# Side-chain replacements in a nanobody directed at a plasmid stabilization protein

The surface covered by the nanobody combined an N-terminal strand, part of a neighbouring strand and a helical face bearing hydrophobic and charged side chains. It belonged to a plasmid stabilization protein from the Microgenomates group. All structures and effects described here were computed, and none was measured experimentally.

Target sequence: MTYQIFYVESVLEDIQRLDNVTKKRLKKKIEIYIKNPLRYASKLISPSLGTYRWRIGNYRVVFDLKDKQVIILKIKHRREIYR

Starting nanobody: QVQLVESGGGLVQAGGSLRLSCAVSGRTVNTLSMGWFRQAPGKEREFVAGIFRNVDFSYVADSAKGRFTISRDNAKNSVYLQMDSLKPEDTALYYCAAAEPRLRINLSSPASFDYWGQGTQVTVSS

Here is the predicted structure of the unmutated complex.
Amino acid sequence: MTYQIFYVESVLEDIQRLDNVTKKRLKKKIEIYIKNPLRYASKLISPSLGTYRWRIGNYRVVFDLKDKQVIILKIKHRREIYR
Amino acid sequence: QVQLVESGGGLVQAGGSLRLSCAVSGRTVNTLSMGWFRQAPGKEREFVAGIFRNVDFSYVADSAKGRFTISRDNAKNSVYLQMDSLKPEDTALYYCAAAEPRLRINLSSPASFDYWGQGTQVTVSS
């Protein structure tokens, strides 16, 4: 059973601020990672940020996972994710 | 009152190309997330490609990756599906779909979409 991917509305604003090279890299990695989300993920210690994180270059993709659904919560530069 | 009208389908030999168009009326296309779905006889509608509202960020189904490209033209209030390297397996009725903004969206699910066109037939011969 494949994973479904959902993007919360605020993440579209995160994506809009990225340059084209970064958007392409994120798209390629997300297409790979969604096939086995936990293989590429780190579990976050602070659940207020989200449950899991993918690292893609200097960017972090924070998501929750439930019932084969990946819910993308934040896409931020590593220096911005705790702000 | 949102209406979607697909065009550009037809008969093409394997290896050929087609460009599908979806004209949007009743709304500015950039305010909607857009998708292309297809349905072969006896099968469920399946995701082909999608593009989020207001951002140039899109997905293409694995079966079409590297061959199909979705794009949005705000000036013509339209969305396109460029289909290259066509295969007989691509034969289907192709639908344009549009989704209102919502708290979270899955572009690959037909259930995410509020508006649908009537479809344009693509037939790929060997």
């Amino acid at each position: 059973m494949t994973y479904q991917i959902f993007y919360v509305e605020s993440v579209l604003e995160d994506i809009q601020r990225l340059d084209n090279v970064t958007k392409k890299r994120l798209k390629k990695k997300i297409e790979i990672y969604i096939k086995n989300p936990l293989r590429y993920a780190s579990k976050l210690i602070s659940p207020s940020l989200g449950t899991y994180r993918w690292r893609i270059g200097n960017y972090r993709v924070v998501f929750d996972l439930k019932d084969k659904q990946v819910i993308i919560l934040k896409i931020k530069h590593r220096r911005e994710i705790y702000r | 009152q949102v209406q979607l009208v697909e065009s550009g389908g037809g008969l093409v030999q394997a290896g050929g190309s087609l460009r599908l168009s979806c004209a949007v009326s009743g709304r500015t296309v950039n305010t909607l997330s857009m998708g292309w779905f297809r349905q072969a006889p006896g099968k469920e509608r399946e995701f082909v490609a999608g593009i989020f509202r207001n951002v140039d960020f899109s997905y293409v189904a694995d079966s079409a990756k590297g061959r199909f490209t979705i794009s949005r033209d705000n000036a013509k209030n339209s969305v396109y599906l460029q289909m290259d390297s066509l295969k007989p397996e691509d034969t289907a009725l192709y639908y344009c779909a549009a989704a209102e903004p919502r708290l979270r969206i899955n572009l690959s699910s037909p259930a995410s979409f509020d508006y649908w066109g009537q479809g344009t037939q693509v037939t790929v011969s060997s």

Residues were numbered sequentially along each chain, without an antibody numbering scheme. In the starting model, the binder's CDR2 lay mainly against the helical face, while CDR3 formed backbone hydrogen bonds with target Y7 and E9. Every replacement was made in the binder, and each variant was compared with the best design up to that point, termed the template.

## 1. Variant F57D/Y59N/N106M

F57D/Y59N/N106M was predicted to reduce affinity greatly. In the template, the CDR2 rings F57 and Y59 together covered target Y7, I15, K27 and E31, while N106 in CDR3 lay against target I5 and F6. The variant could not be placed reliably. Exchanging rings for small polar groups probably sacrificed hydrophobic burial, although the replacements were not tested separately.

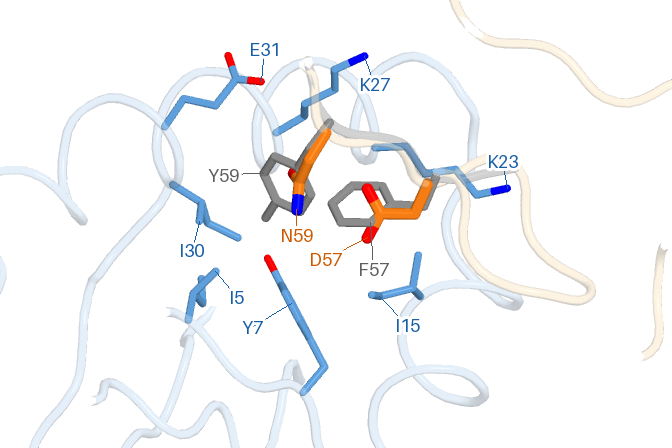
F57D/Y59N overlaid on the template's pose near target Y7, I15, K27 and E31, with old side chains gray, new ones orange and target residues blue. In every panel, a dashed line is a polar contact in that particular model; a bond that most other predictions lack is treated as absent in the text.

## 2. Variant S58R

S58R weakened predicted binding sharply. S58 in CDR2 had hydrogen-bonded to target K27 through its backbone, and the arginine variant had no dependable binding mode. A backbone bond requires no particular side chain, so the difficulty may have been added bulk or a positive charge near the lysine.

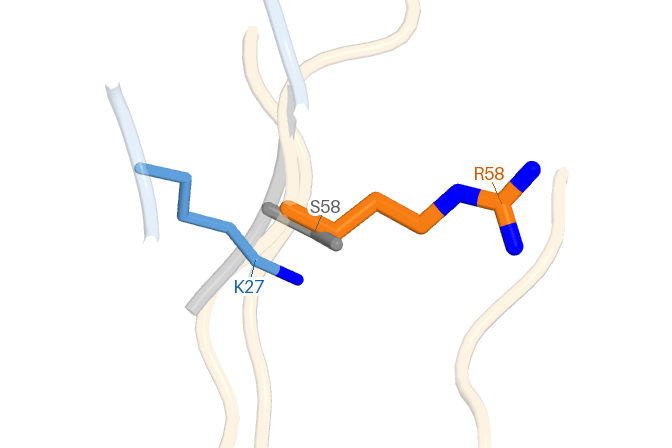
S58R beside target K27.

## 3. Variant R104I/I105T/N106R

The computed effect of R104I/I105T/N106R was highly unfavorable. In CDR3, R104 had rested on target F6, V8 and I71, I105 had paired its backbone with target Y7, and N106 had met target I5 and F6. No credible complex emerged, suggesting that this strand-binding segment could not absorb the combined change.

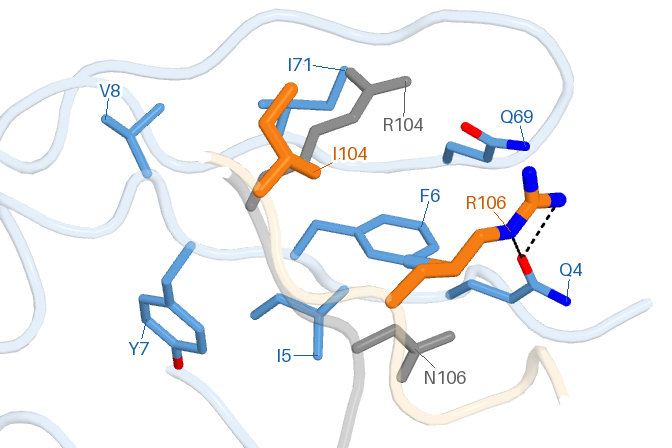
R104I and N106R near target I5, F6, V8 and I71.

## 4. Variant D56Y

D56Y was modelled as a much weaker binder than the template. D56 in CDR2 had only grazed target K23, yet with tyrosine the nanobody's position became uncertain. So marginal a contact did not readily explain the loss.

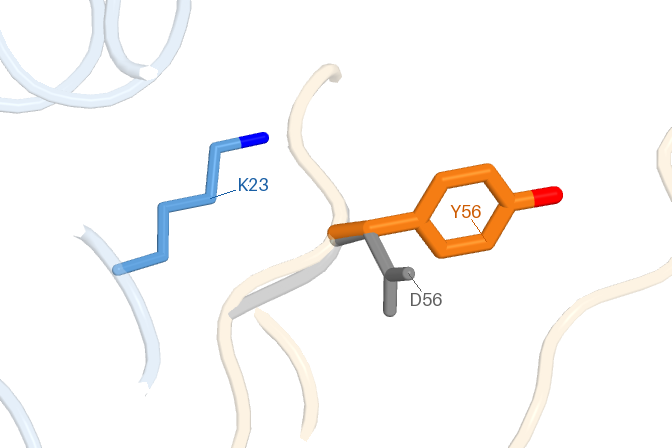
D56Y beside target K23.

## 5. Variant D56S

D56S was classed as strongly affinity-reducing in the prediction. It too removed the carboxylate near target K23 and left the complex poorly defined. Since small and large substitutes fared alike, the aspartate itself probably mattered, perhaps by complementing the lysine's charge or shaping CDR2.

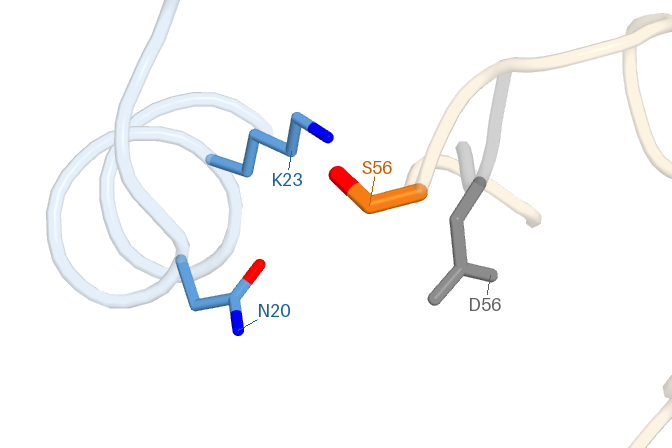
D56S overlaid on the template's pose near target N20 and K23.

## 6. Variant R53H/I105M/N106R

R53H/I105M/N106R was expected to weaken binding severely. R53 in CDR2 had formed a salt bridge with target E9, while I105 and N106 followed the target strand. No trustworthy arrangement was found. Histidine, shorter and mostly neutral, would replace that bridge poorly, but the CDR3 changes could also have been responsible.

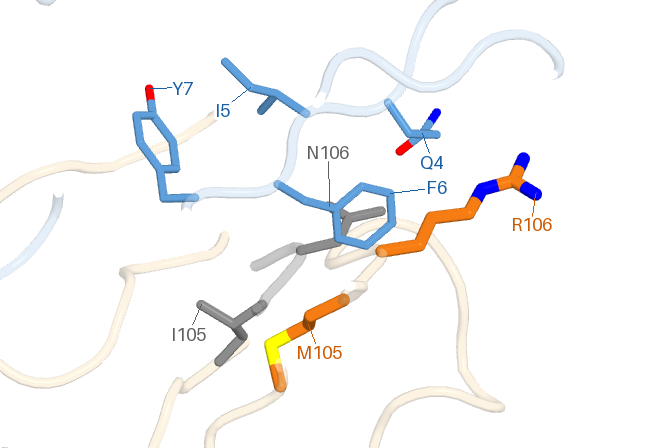
I105M and N106R along target Q4, I5, F6 and Y7.

## 7. Variant F57Y/Y59K/R102K

F57Y/Y59K/R102K had a very unfavorable predicted effect, and its contacts could not be assigned. The variant added a hydroxyl to the ring beside target I15, removed the ring that met target Y7 and E31, and altered a CDR3 residue at the fringe of target E9. Increased polarity over a partly hydrophobic patch was one possible cause.

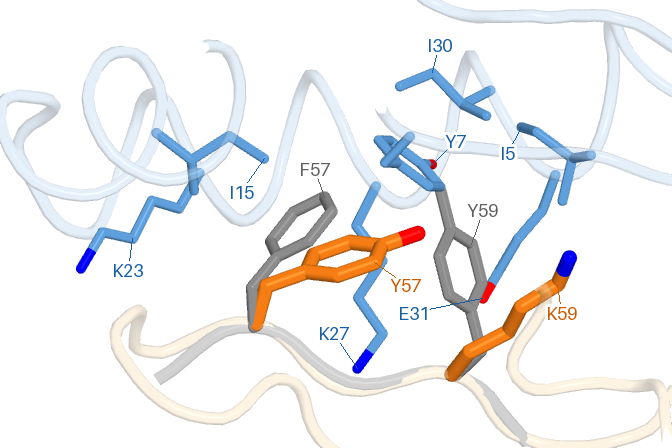
F57Y/Y59K overlaid on the template's pose near target Y7, I15, K27 and E31.

## 8. Variant R53K/S58L

Relative to the template, R53K/S58L was a far weaker binder in the model and lacked a reliable orientation. Lysine kept the charge that had paired with target E9 but offered less reach and different hydrogen-bonding geometry. Leucine added bulk near target K27. Either change might have disturbed CDR2.

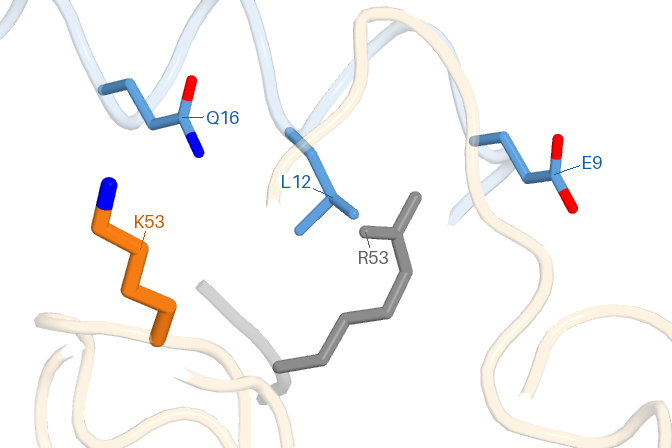
R53K near target E9, L12 and Q16.

## 9. Variant V55W/D56Q

A large reduction in affinity was predicted for V55W/D56Q. V55 in CDR2 had sat against target Q16, with D56 close to target K23, and the variant yielded no convincing complex. Tryptophan may have crowded the helix, although losing the aspartate had already proved sufficient for such a result.

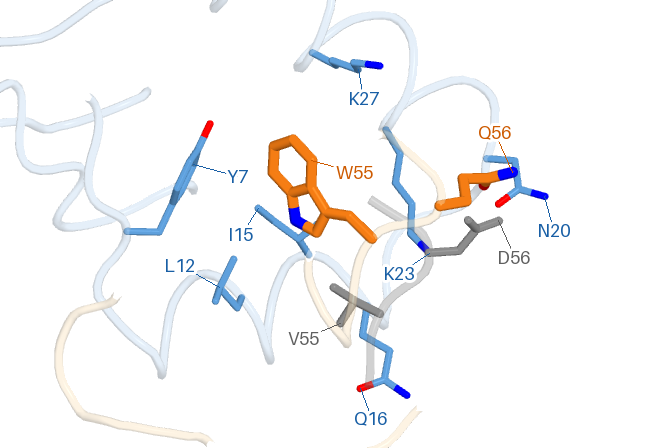
V55W/D56Q near target L12, I15, Q16 and K23.

## 10. Variant T31S/L103Q

T31S/L103Q strengthened predicted binding and became the template. Position 31 in CDR1 made no persistent target contact before or after, and Q103 in CDR3 kept the backbone hydrogen bond that leucine had made with target E9. These contacts did not explain the gain, though a polar side chain might suit the acidic neighbour.

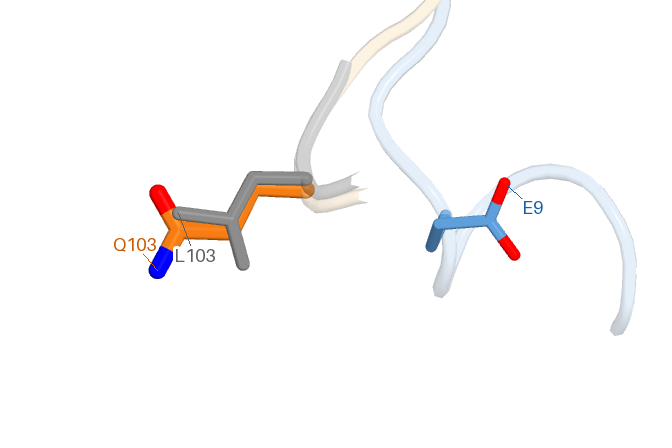
L103Q beside target E9.

## 11. Variant R102L/I105T

The modelled effect of R102L/I105T was strongly unfavorable, leaving no well-defined complex. Leucine removed a positive charge lying loosely against target E9, and threonine made position 105 smaller and more polar where its backbone had bonded to target Y7. Either could have unsettled the pairing of CDR3 with the target.

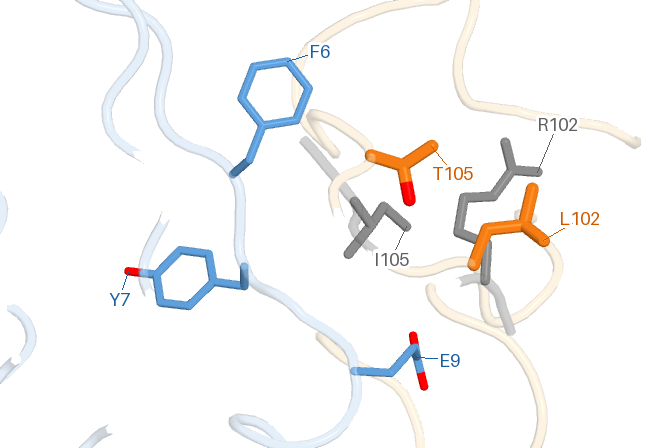
R102L/I105T overlaid on the template's pose near target F6, Y7 and E9.

## 12. Variant F52R/F57I

F52R/F57I was predicted to bind far more weakly than the template. F52 in CDR2 had covered target Y7 and L12, and F57 had contacted target Y7, I15, K23 and K27. Without these rings the nanobody could not be positioned dependably, plausibly because a charged and a smaller side chain covered the hydrophobic surface poorly.

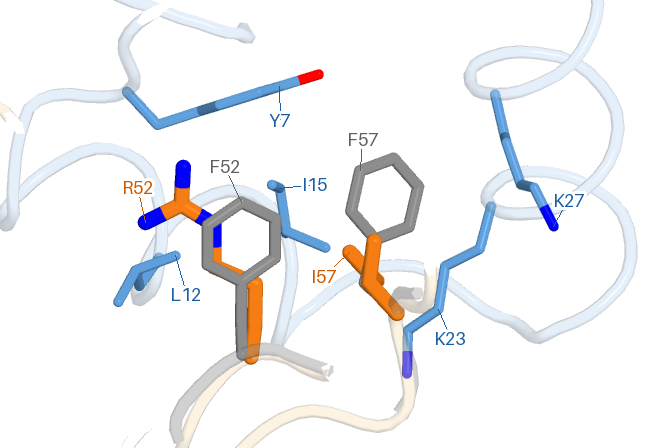
F52R/F57I overlaid on the template's pose near target Y7, L12, I15 and K27.

## 13. Variant P101Y/N106S

The prediction marked P101Y/N106S as affinity-reducing. In CDR3, Y101 leaned on target E9, which proline had scarcely reached. S106 kept contact with target F6, met Q4 and hydrogen-bonded to the I5 backbone. Binder V55 gained target L12, while F57 lost target K23. The added contacts brought no net benefit, perhaps because proline had helped to hold the loop's shape.

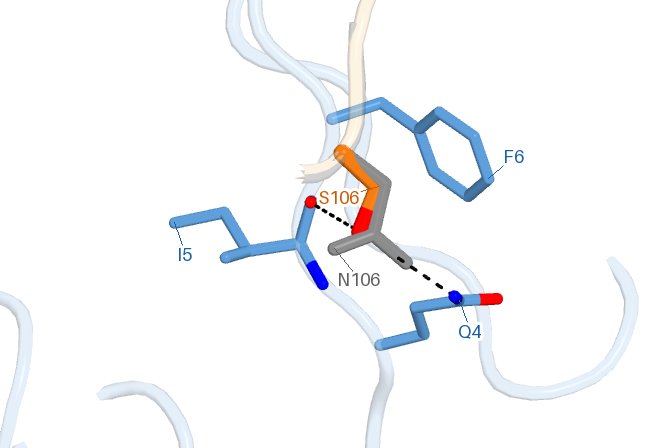
N106S beside target Q4, I5 and F6.

## 14. Variant F52M/S58Q

F52M/S58Q greatly weakened computed binding, and the model settled on no clear arrangement. Methionine preserved hydrophobicity but not the flat ring that had met target Y7 and L12. Glutamine again enlarged position 58 near target K27, so the loss could not be attributed to position 52 alone.

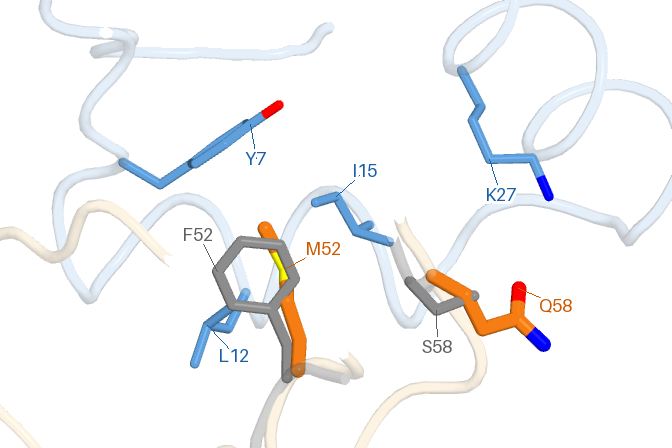
F52M/S58Q near target Y7, L12, I15 and K27.

## 15. Variant N54G/S108A/F113Y

N54G/S108A/F113Y had a favorable predicted effect and was adopted as the template. In CDR2, a backbone hydrogen bond from N54 to target Q16 gave way to a glancing contact, and the bond between S58 and target K27 disappeared. CDR3 positions 108 and 113 remained without lasting target contacts. The contacts left the improvement unexplained, although glycine may have relieved loop strain.

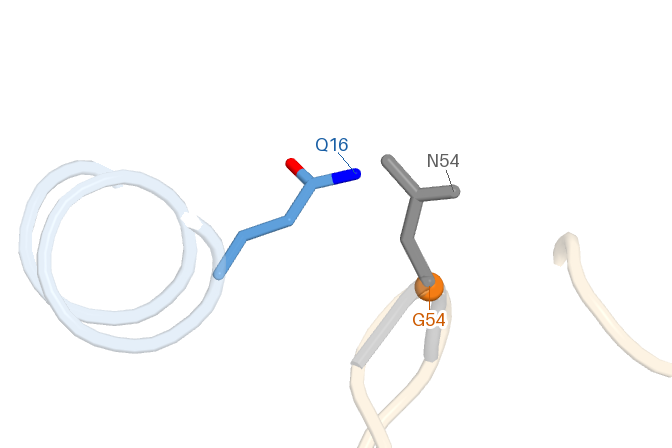
N54G beside target Q16.

## 16. Variant G54N/Q103L/R104Y

G54N/Q103L/R104Y was expected to bind more weakly than the template. Hydrogen bonds to target Q16 and K27 returned, binder V55 reached target L12, and L103 kept the backbone bond to target E9. However, Y104 touched only target V8, whereas arginine had also spanned F6 and I71. This narrower coverage may have contributed, but the variant also reversed two previously adopted replacements.

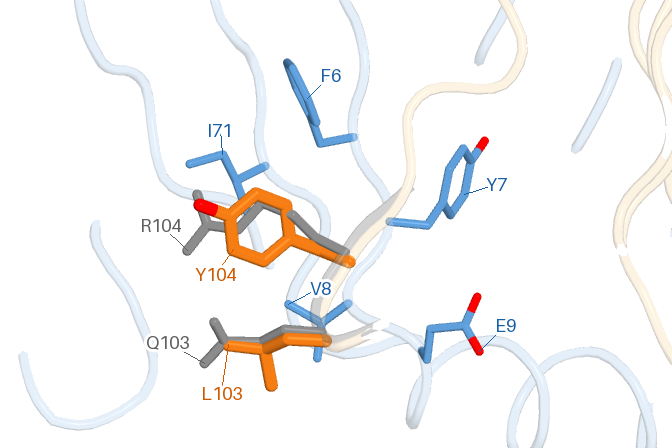
Q103L/R104Y near target F6, V8, E9 and I71.

## 17. Variant R53M

R53M was computed to be strongly affinity-reducing. Methionine retained a long side chain but could not form the salt bridge with target E9, and no reliable complex remained. As a single replacement, it pointed to the importance of arginine's charged head group.

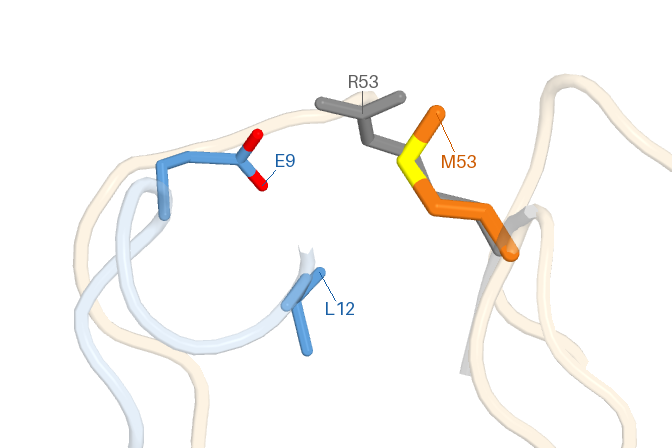
R53M overlaid on the template's pose near target E9 and L12.

## 18. Variant Y59F

Y59F strengthened binding in the model and was carried forward. The hydrogen bond to target Y7 was lost, but the ring stayed against target Y7, K27 and E31 and additionally reached I30. Binder F57 exchanged target Y7 for L26, S58 regained its bond to target K27, and framework D62 recovered a salt bridge with target K35. Removing the hydroxyl apparently let the ring settle better into hydrophobic surroundings.

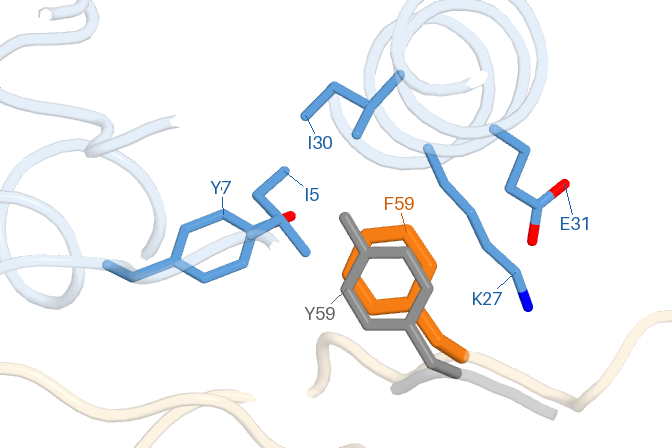
Y59F among target Y7, K27, I30 and E31.

## 19. Variant S58T/R104Y/N106S

The predicted effect of S58T/R104Y/N106S was highly unfavorable. T58 only brushed target K27, losing the backbone bond, and binder F59 also lost contact with that lysine. Y104 met target V8 and I71 but not F6, while S106 touched target F6 and bonded to the I5 backbone. Poorer fit in both loops was a plausible explanation, though no replacement was isolated.

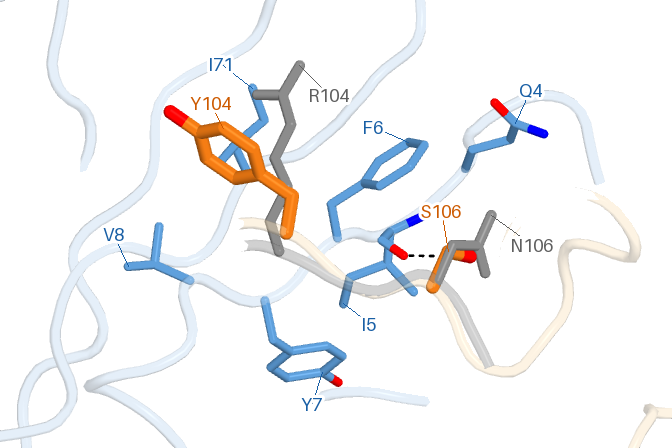
R104Y/N106S near target I5, F6, V8 and I71.

## The final design and the requirements of the target

The best design was the Y59F variant, which carried T31S/N54G/Y59F/L103Q/S108A/F113Y in total. Its interface was modelled with confidence, and its predicted binding was far better than that of the starting nanobody.

Final nanobody: QVQLVESGGGLVQAGGSLRLSCAVSGRTVNSLSMGWFRQAPGKEREFVAGIFRGVDFSFVADSAKGRFTISRDNAKNSVYLQMDSLKPEDTALYYCAAAEPRQRINLASPASYDYWGQGTQVTVSS

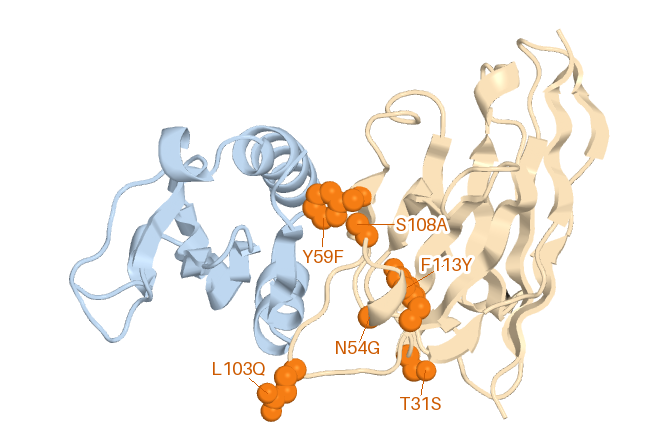
The final complex, with the target pale blue, the binder pale orange and side chains differing from the start shown as orange spheres.

The predictions favored phenylalanines at binder positions 52, 57 and 59, covering target Y7, L12, I15, L26 and I30, with the clearest evidence at position 59. They also favored complementary charges, with R53 opposite target E9 and D56 near target K23. The framework residues D62 and K65 bridged to target K35 and E31, respectively, but were never varied.

Along the target strand, the preferred CDR3 kept backbone bonds from Q103 and I105 to target E9 and Y7. It also kept the long R104 side chain across target F6, V8 and I71, and N106 against target I5 and F6, although support for these side chains came only from combined replacements.

The predictions argued against enlarging S58, removing the charge at position 53 or 56, or replacing the CDR2 rings with non-aromatic side chains. Additional hydrogen bonds were not a dependable guide, since hydrophobic fit and charge complementarity appeared to matter more on this surface.